# Reviewing a minibinder against a DUF3892 domain-containing protein

The starting design is an 88-residue helical minibinder that rests its first helix across the strands and loops of a DUF3892 domain-containing protein.

Target sequence: MEVENMTNRNGNKVPNQFIIIDDDENILFQSYNTIIAKIDGKNGKIFLDANYWDYSKTTGKYRNIFLNESKKETEKKIKSGEYELVDLN

Starting design: HLSRKQQAELMMIFLKIQQEMNDKKFNKFVARKKKENPNYRPALEGPQPGVTPEEKQAMIEEEEKAMVLSPEELAEAMRLALAELAAQ

Co-folded model of the target and the binder:
Amino acid sequence: MEVENMTNRNGNKVPNQFIIIDDDENILFQSYNTIIAKIDGKNGKIFLDANYWDYSKTTGKYRNIFLNESKKETEKKIKSGEYELVDLN
Amino acid sequence: HLSRKQQAELMMIFLKIQQEMNDKKFNKFVARKKKENPNYRPALEGPQPGVTPEEKQAMIEEEEKAMVLSPEELAEAMRLALAELAAQ
Repeated sequence: MEVENMTNRNGNKVPNQFIIIDDDENILFQSYNTIIAKIDGKNGKIFLDANYWDYSKTTGKYRNIFLNESKKETEKKIKSGEYELVDLN
Repeated sequence: HLSRKQQAELMMIFLKIQQEMNDKKFNKFVARKKKENPNYRPALEGPQPGVTPEEKQAMIEEEEKAMVLSPEELAEAMRLALAELAAQ
């Protein structure tokens, strides 16, 4: 398992925003103490936490960076079923 | 061919570069907006006095799109990540 803070353009660590690569090669975004998003290591499928994926402006900012997309795109993918809402916590 | 440890390190390097490029792209967008309106303050960073909720939402959507990396930019981030890994 590897854990790193997200970084800004100056190379500085951003507090409380984490990228995790677990032992199954899943890539997770954690905001504070909450897992927000997961990229499945086997097939690349993306899951978002049903309760917390859009919990705050800060969570949304770093989720957008993690997914490399706008919130509107994320909502579209939830509606289409490309992203699955599950309990990640 | 990369080991499992090298693949994880590659992904961490790639995500770091992607994050830096997202921030840089956003800062360039803001700089352009401030040339047009020196009082421009990004909607993503705080309140917008004198702006309707509909106008604020449109600003948020434009700002979020402005930082998204294109497929070409993502490919560049991966190329840079591979180069960094190889230098280790």

Along that helix, Ala8, Met11 and Met12 cover a hydrophobic strand surface formed by target Ile19, Ile21 and Ile27. Further on, Gln18, Gln19, Asn22 and Asp23 meet the target's Met6–Arg9 loop, Ile65 and Asn68. The binder's second helix and the loop after it lie against target Asn64 and the stretch from Asn68 to Lys72.

All structures and binding effects here are computed predictions, not measurements. Each mutant is made from, and compared with, the best design so far, called the incumbent. Mutations always refer to the binder.

## Mutant 1

Changing glutamine 18 to isoleucine is predicted to destabilize the complex. Gln18, in the first helix, hydrogen-bonds to the backbone of target Ile65. Isoleucine cannot make that bond and only grazes Ile65. The pose also shifts, and binder Arg4 loses its salt bridge to target Glu25, suggesting that the polar contact helps position the helix.

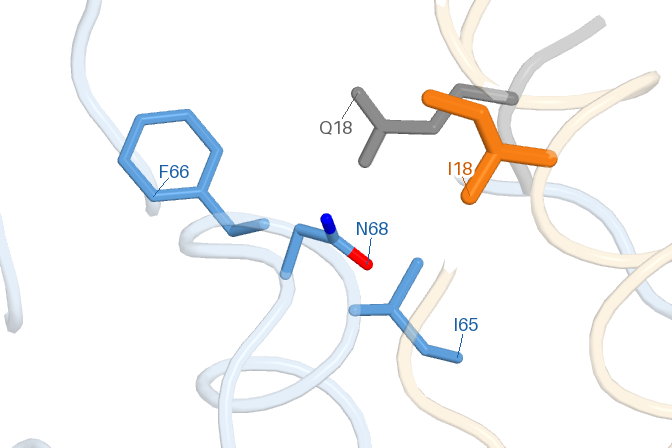
Glutamine 18 to isoleucine near target Ile65, Phe66 and Asn68, with the old side chain gray, the new one orange and target residues blue. In every panel, a dashed line is a polar contact in that particular model; only those that persist from model to model count as bonds in the text.

## Mutant 2

Mutating glutamine 19 to methionine is expected to reduce affinity. Gln19 lies against target Met6 and Ile65 and hydrogen-bonds to the backbone of Thr7. Methionine touches all three but gives up the bond, and nonpolar contact apparently does not make up for it.

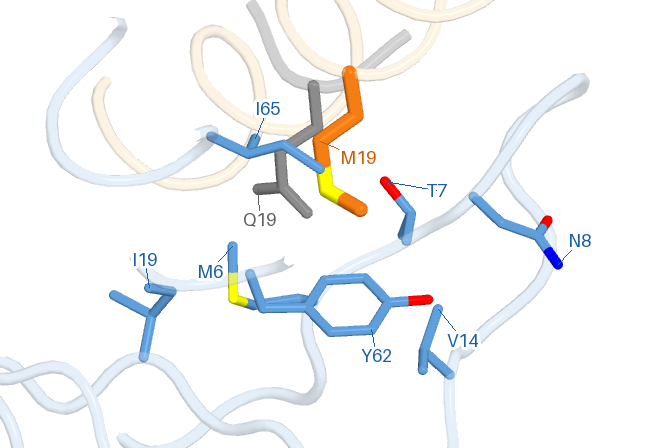
Glutamine 19 to methionine among target Met6, Thr7, Ile19, Tyr62 and Ile65.

## Mutant 3

A second substitution here, glutamine 19 to glutamate, is also predicted to destabilize the complex. Glutamate keeps a bond to the target's Thr7 backbone but loses contact with Met6, while binder Asn22 loses its bond to target Asn68. Together with the methionine result, this suggests a site suited to a polar but uncharged group.

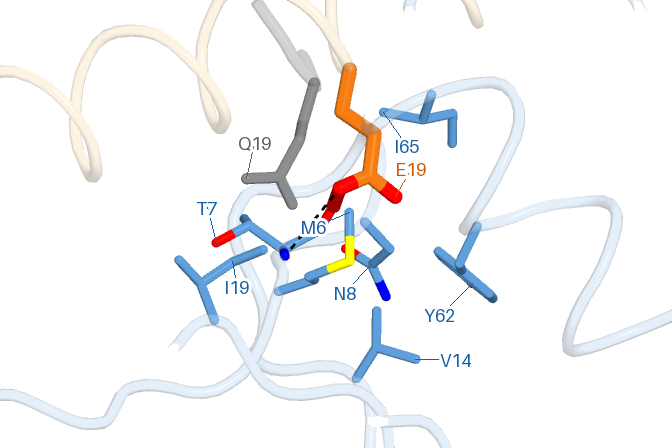
Glutamine 19 to glutamate among target Met6, Thr7, Ile19, Tyr62 and Ile65.

## Mutant 4

Combining methionine 11 to tryptophan with lysine 16 to leucine is expected to reduce affinity sharply. Tryptophan rests on target Ile27 as methionine does, and position 16 moves from target Thr7 to Glu4. The indole may be too bulky, or leucine a poor neighbor for an acid, but the contacts do not explain so large a loss.

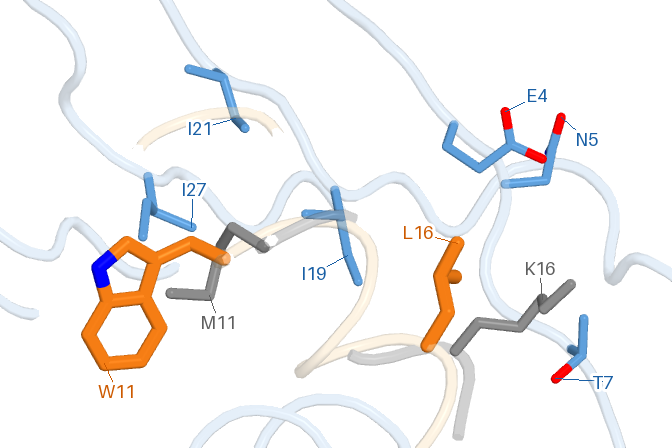
Methionine 11 to tryptophan and lysine 16 to leucine near target Glu4, Thr7, Ile21 and Ile27.

## Mutant 5

Methionine 12 to lysine, together with methionine 67 to isoleucine, is predicted to destabilize the complex severely. Met12 spans target Glu2, Val3, Glu4, Ile19 and Ile21. Lysine forms salt bridges with the two glutamates but abandons the hydrophobic residues. That trade is the likelier cause, although position 67, in the second helix, also loses its faint contact with target Ile65 and Asn68.

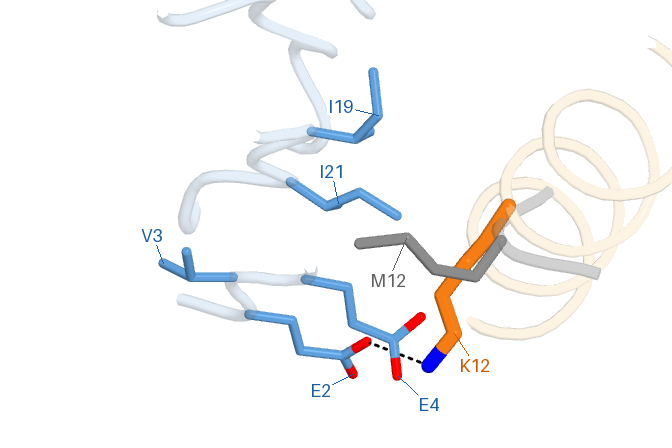
Methionine 12 to lysine beside target Glu2, Val3, Glu4, Ile19 and Ile21.

## Mutant 6

Lower affinity is expected from lysine 65 to histidine paired with leucine 74 to valine. Both sites are peripheral before and after: position 65 in the second helix skims target Ser70, and position 74 in the third skims Asn68. Farther off, binder Met12 slips from target Glu2 and Ile21, but the local contacts offer no clear cause.

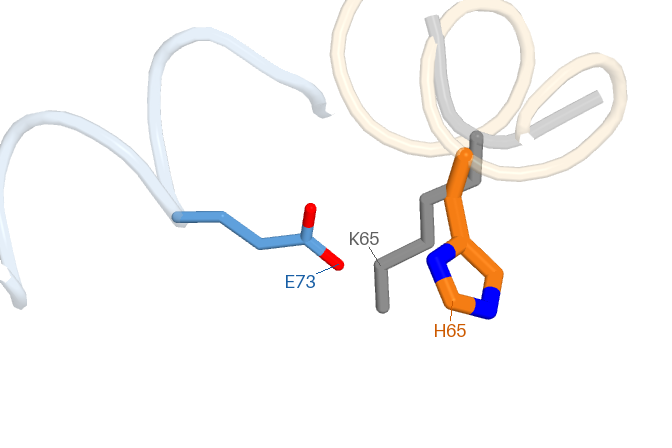
Lysine 65 to histidine near target Glu73.

## Mutant 7

Shortening glutamate 61 to aspartate leaves predicted affinity about the same. Either acid reaches from the second helix to form a salt bridge with target Lys72, whose flexibility probably absorbs the difference in length. The incumbent keeps Glu61.

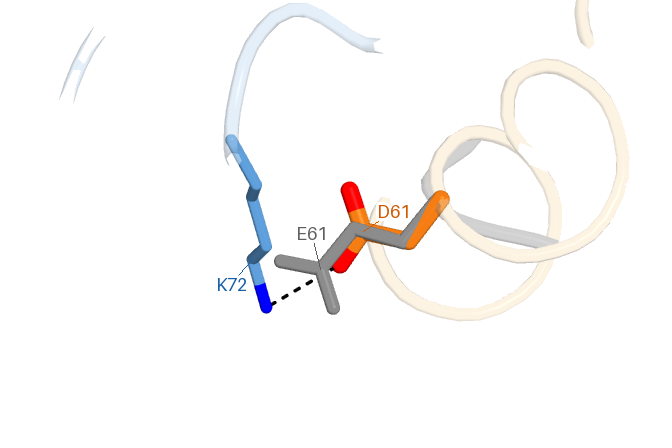
Glutamate 61 to aspartate opposite target Lys72.

## Mutant 8

With leucine 69 to tyrosine, the complex is predicted to be greatly destabilized. Leu69, in the loop after the second helix, hydrogen-bonds through its backbone to target Asn68. The mutant yields no reliable binding pose, so its contacts cannot be read. The larger ring may disturb the loop that presents this backbone.

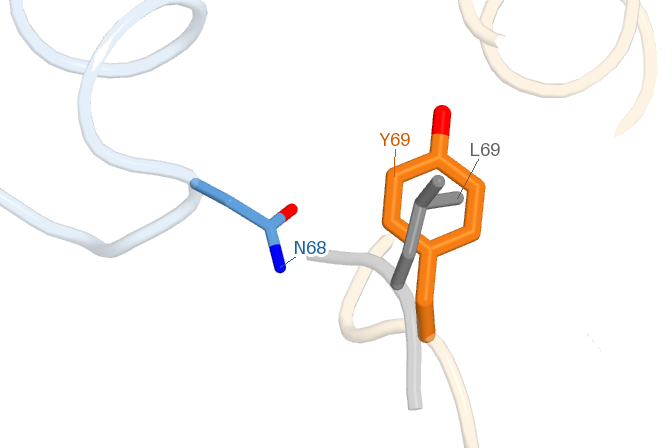
Leucine 69 to tyrosine near target Asn68, with the mutant overlaid on the incumbent's pose.

## Mutant 9

Glutamate 9 to aspartate plus leucine 74 to isoleucine is expected to have little effect on affinity. Binder Glu9 only brushes target Glu2; aspartate sits close to that like charge without an evident penalty. Position 74 remains at the fringe of target Asn68. Neither mutation is kept.

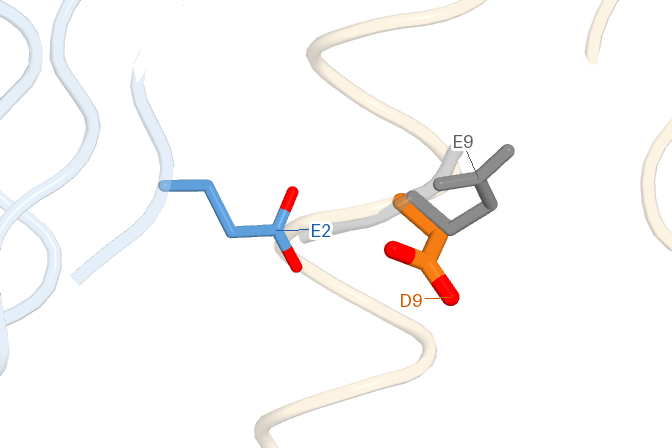
Glutamate 9 to aspartate near target Glu2.

## Mutant 10

Lengthening asparagine 22 to glutamine is predicted to stabilize the complex. Asn22 hydrogen-bonds to target Asn68. Glutamine retains that bond, lies against target Ile65 and bonds to its backbone, so the extra methylene appears to let one amide serve two partners. Binder Gln19 also gains a bond to the side chain of target Thr7, and binder Met67 settles against target Asn64, though binder Lys16 leaves Thr7. This mutant becomes the incumbent.

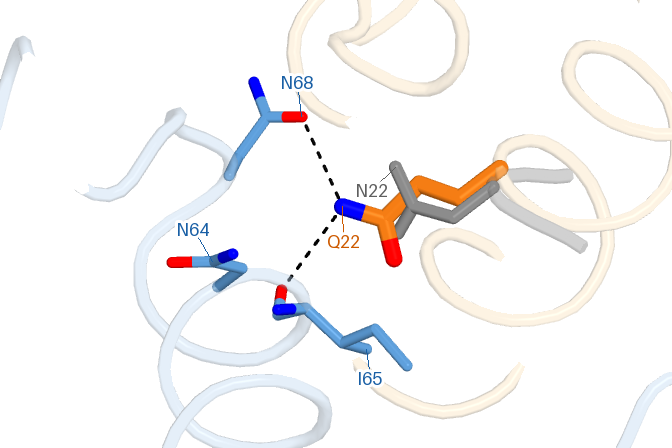
Asparagine 22 to glutamine beside target Asn64, Ile65 and Asn68.

## Mutant 11

Methionine 12 to phenylalanine, made with glutamate 54 to alanine, is predicted to leave stability essentially unchanged. The ring covers the same target residues as methionine, including Ile19 and Ile21, consistent with a site that wants hydrophobic coverage without demanding one shape. Position 54, in the second helix, has no lasting target contact in either form. The incumbent stands.

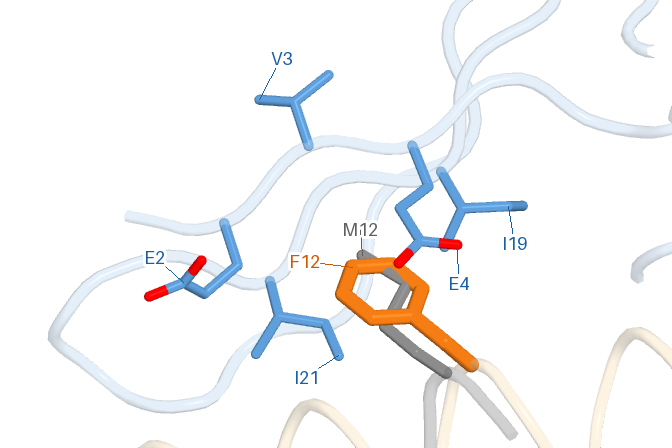
Methionine 12 to phenylalanine against target Glu2, Val3, Glu4, Ile19 and Ile21.

## Mutant 12

Pairing leucine 15 to valine with glutamate 64 to arginine is expected to reduce affinity drastically. Leu15 lightly touches target Ile19 and Ile27, whereas Glu64 contacts target Ser70 and hydrogen-bonds to Asn64 and the Lys71 backbone. No dependable pose emerges for the mutant. Replacing a hydrogen-bond acceptor with a positive group near the target's lysines is a plausible cause, but valine may contribute.

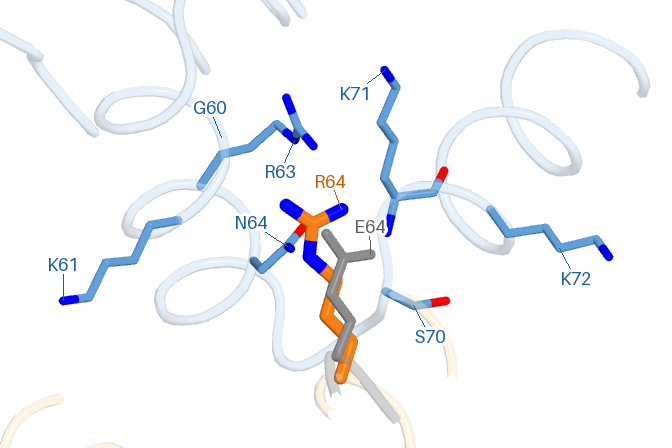
Glutamate 64 to arginine near target Lys61, Asn64, Ser70, Lys71 and Lys72, with the mutant overlaid on the incumbent's pose.

## Mutant 13

No appreciable change in affinity is expected from glutamate 9 to arginine. Glu9 has no persistent target contact in the incumbent, and arginine adds a salt bridge to target Glu4. An ion pair at the edge of the interface may gain little over solvation by water. It is not carried forward.

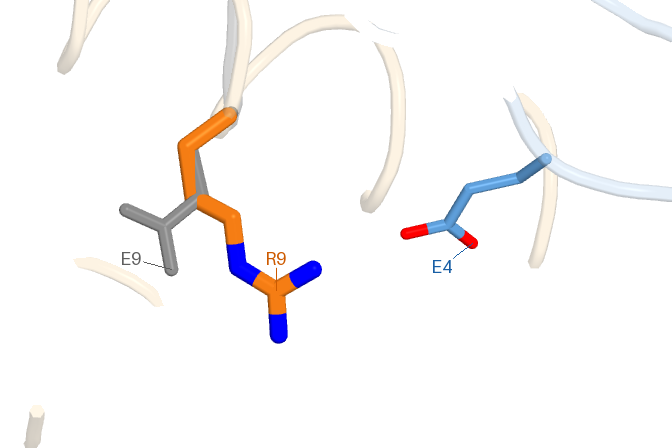
Glutamate 9 to arginine opposite target Glu4.

## Mutant 14

Alanine 8 to aspartate is predicted to be roughly neutral for the complex. Aspartate keeps alanine's contact with target Ile21 but approaches the like charge of Glu25. Elsewhere, binder Glu45 gains a salt bridge to target Arg9, which might offset some repulsion. Ala8 stays.

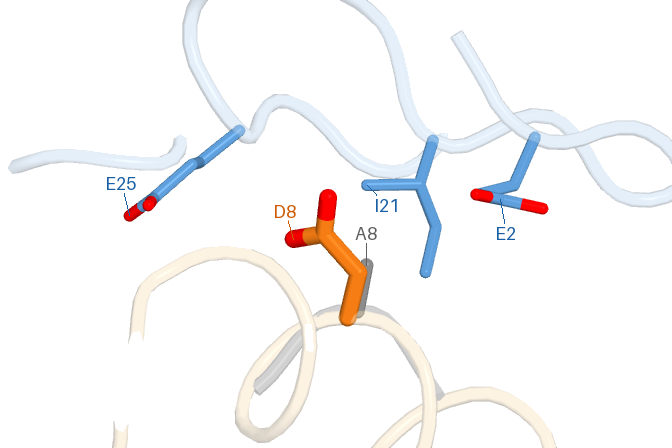
Alanine 8 to aspartate near target Glu2, Ile21 and Glu25.

## Mutant 15

Leucine 15 to isoleucine combined with glutamine 22 to histidine is predicted to destabilize the complex. Isoleucine makes firmer contact with target Ile19. Histidine still touches target Ile65 and bonds to Asn68, but lacks glutamine's bond to the Ile65 backbone, and binder Gln19 loses contact with Ile65. The rigid ring may be unable to bond to both partners, though the two mutations are not separated.

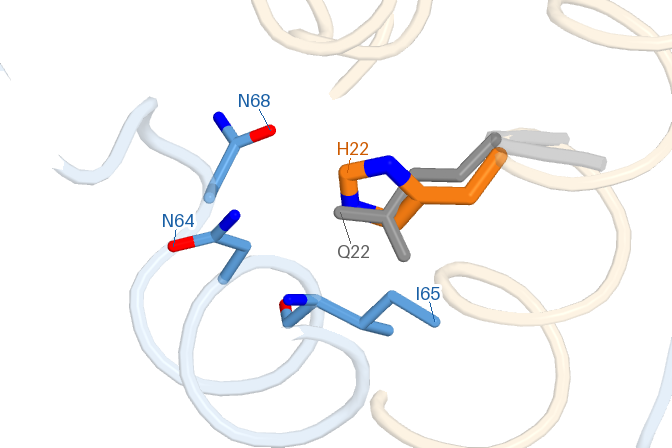
Glutamine 22 to histidine beside target Asn64, Ile65 and Asn68.

## Mutant 16

Affinity is expected to fall with arginine 4 to alanine and alanine 8 to leucine. Arg4 only skirts target Asp23 and Glu25 in this incumbent, and alanine is similarly marginal. Leu8 spreads from target Ile21 onto Glu2, Val3, Glu4 and Ile19, while binder Met12 loses Glu2, Val3 and Ile21. The two side chains seem to compete for one surface; removing a positive charge near target acids may also matter.

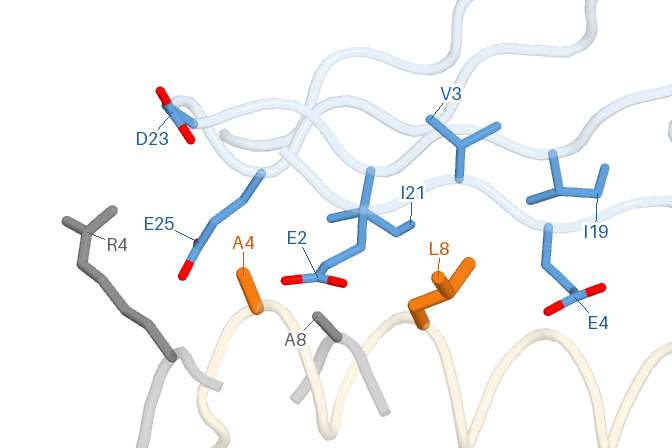
Arginine 4 to alanine and alanine 8 to leucine near target Glu2, Ile19, Ile21, Asp23 and Glu25.

## Mutant 17

Methionine 12 to phenylalanine, this time with glutamate 76 to alanine, is expected to leave affinity much as it is. Phenylalanine again reproduces methionine's footprint on the target strands, and position 76, in the third helix, makes no stable contact either way. This reinforces the tolerance seen in mutant 11, and the incumbent is retained.

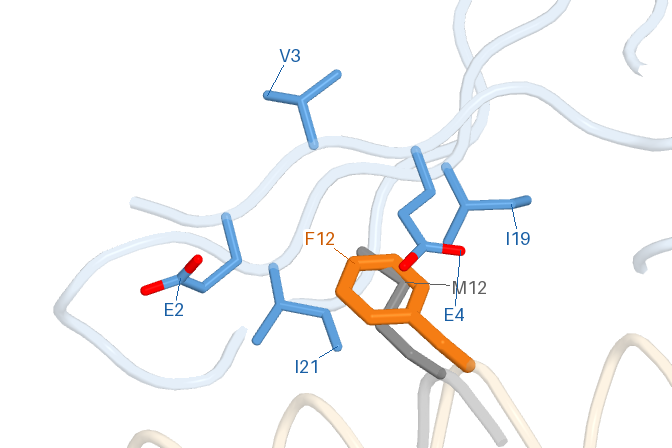
Methionine 12 to phenylalanine over target Glu2, Val3, Glu4, Ile19 and Ile21.

## Mutant 18

Aspartate 23 to histidine, together with leucine 44 to asparagine, is predicted to stabilize the complex. In the incumbent, binder Asp23 simply rests against target Arg9. Histidine lies along Thr7, Asn8 and Arg9, hydrogen-bonding to the Thr7 side chain and to the backbones of Thr7 and Asn8. Its ring, able to both donate and accept hydrogen bonds, seems well matched to this loop.

Binder Asn27 and Glu45 also engage target Arg9. Position 44, in a binder loop, merely shifts its glancing contact from target Lys57 to Lys61. Both mutations enter the new incumbent.

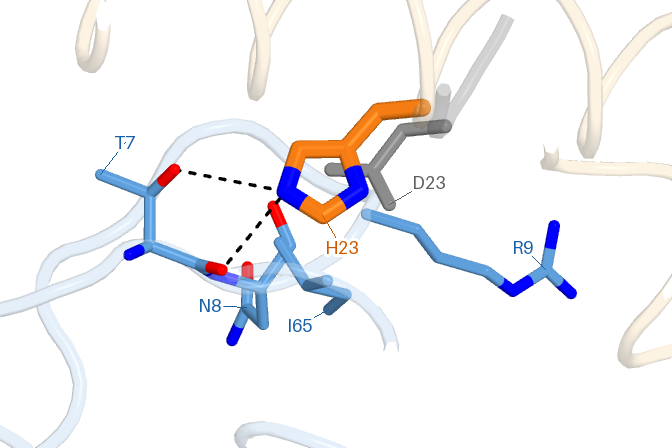
Aspartate 23 to histidine beside target Thr7, Asn8, Arg9 and Ile65.

## Mutant 19

Reverting asparagine 44 to leucine while changing glutamate 54 to alanine makes little difference to predicted stability. Position 44 loses its faint touch on target Lys61, and position 54 stays clear of the target. Since restoring leucine carries no evident cost, His23 probably accounts for the gain in mutant 18. The incumbent is unchanged.

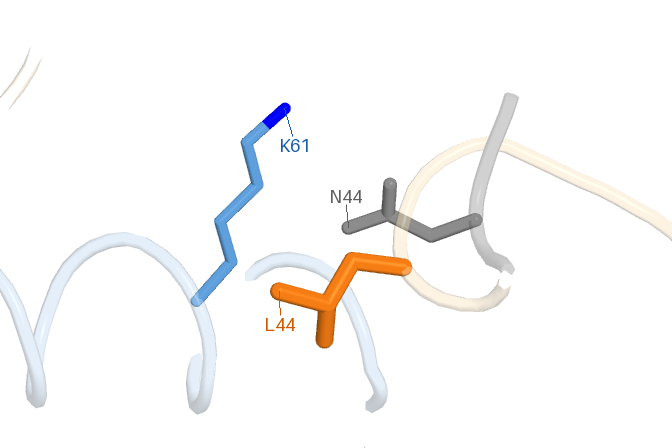
Asparagine 44 to leucine near target Lys61.

## The resulting design

The best design is mutant 18, carrying asparagine 22 to glutamine, aspartate 23 to histidine and leucine 44 to asparagine. Its interface is modelled with confidence, and it is predicted to form a much more stable complex than the starting design.

Final sequence: HLSRKQQAELMMIFLKIQQEMQHKKFNKFVARKKKENPNYRPANEGPQPGVTPEEKQAMIEEEEKAMVLSPEELAEAMRLALAELAAQ

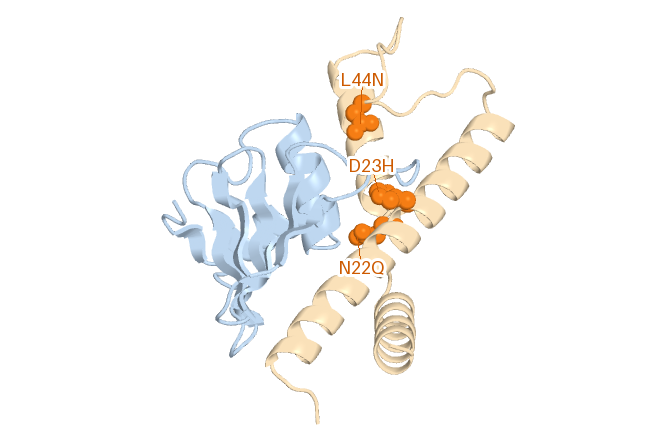
The whole final complex, with the target pale blue, the binder pale orange and side chains that differ from the start as orange spheres.

## What this target wants

The predictions favor neutral hydrogen-bonding side chains where the first helix meets exposed target backbone: glutamine at binder positions 18 and 22 for target Ile65, with Gln22 also reaching Asn68, and Gln19 and His23 for the target loop around Thr7. Hydrophobic replacements at 18 or 19, and an acid at 19, are disfavored.

On the strands, they favor methionine or phenylalanine at binder position 12 over target Ile19 and Ile21, with Met11 on target Ile27 and a small neighbor at 8. At the other end of the interface, they support keeping binder Glu64 and Leu69, with either acid at 61 facing target Lys72.

Tyrosine at binder position 69 is best avoided. Lysine at 12, arginine at 64, tryptophan at 11 and leucine at 8 also warrant caution, although each was tested only alongside another mutation. Added salt bridges to the target's acidic strand bring no predicted gain; the improvements accompany polar side chains that reach several target groups at once.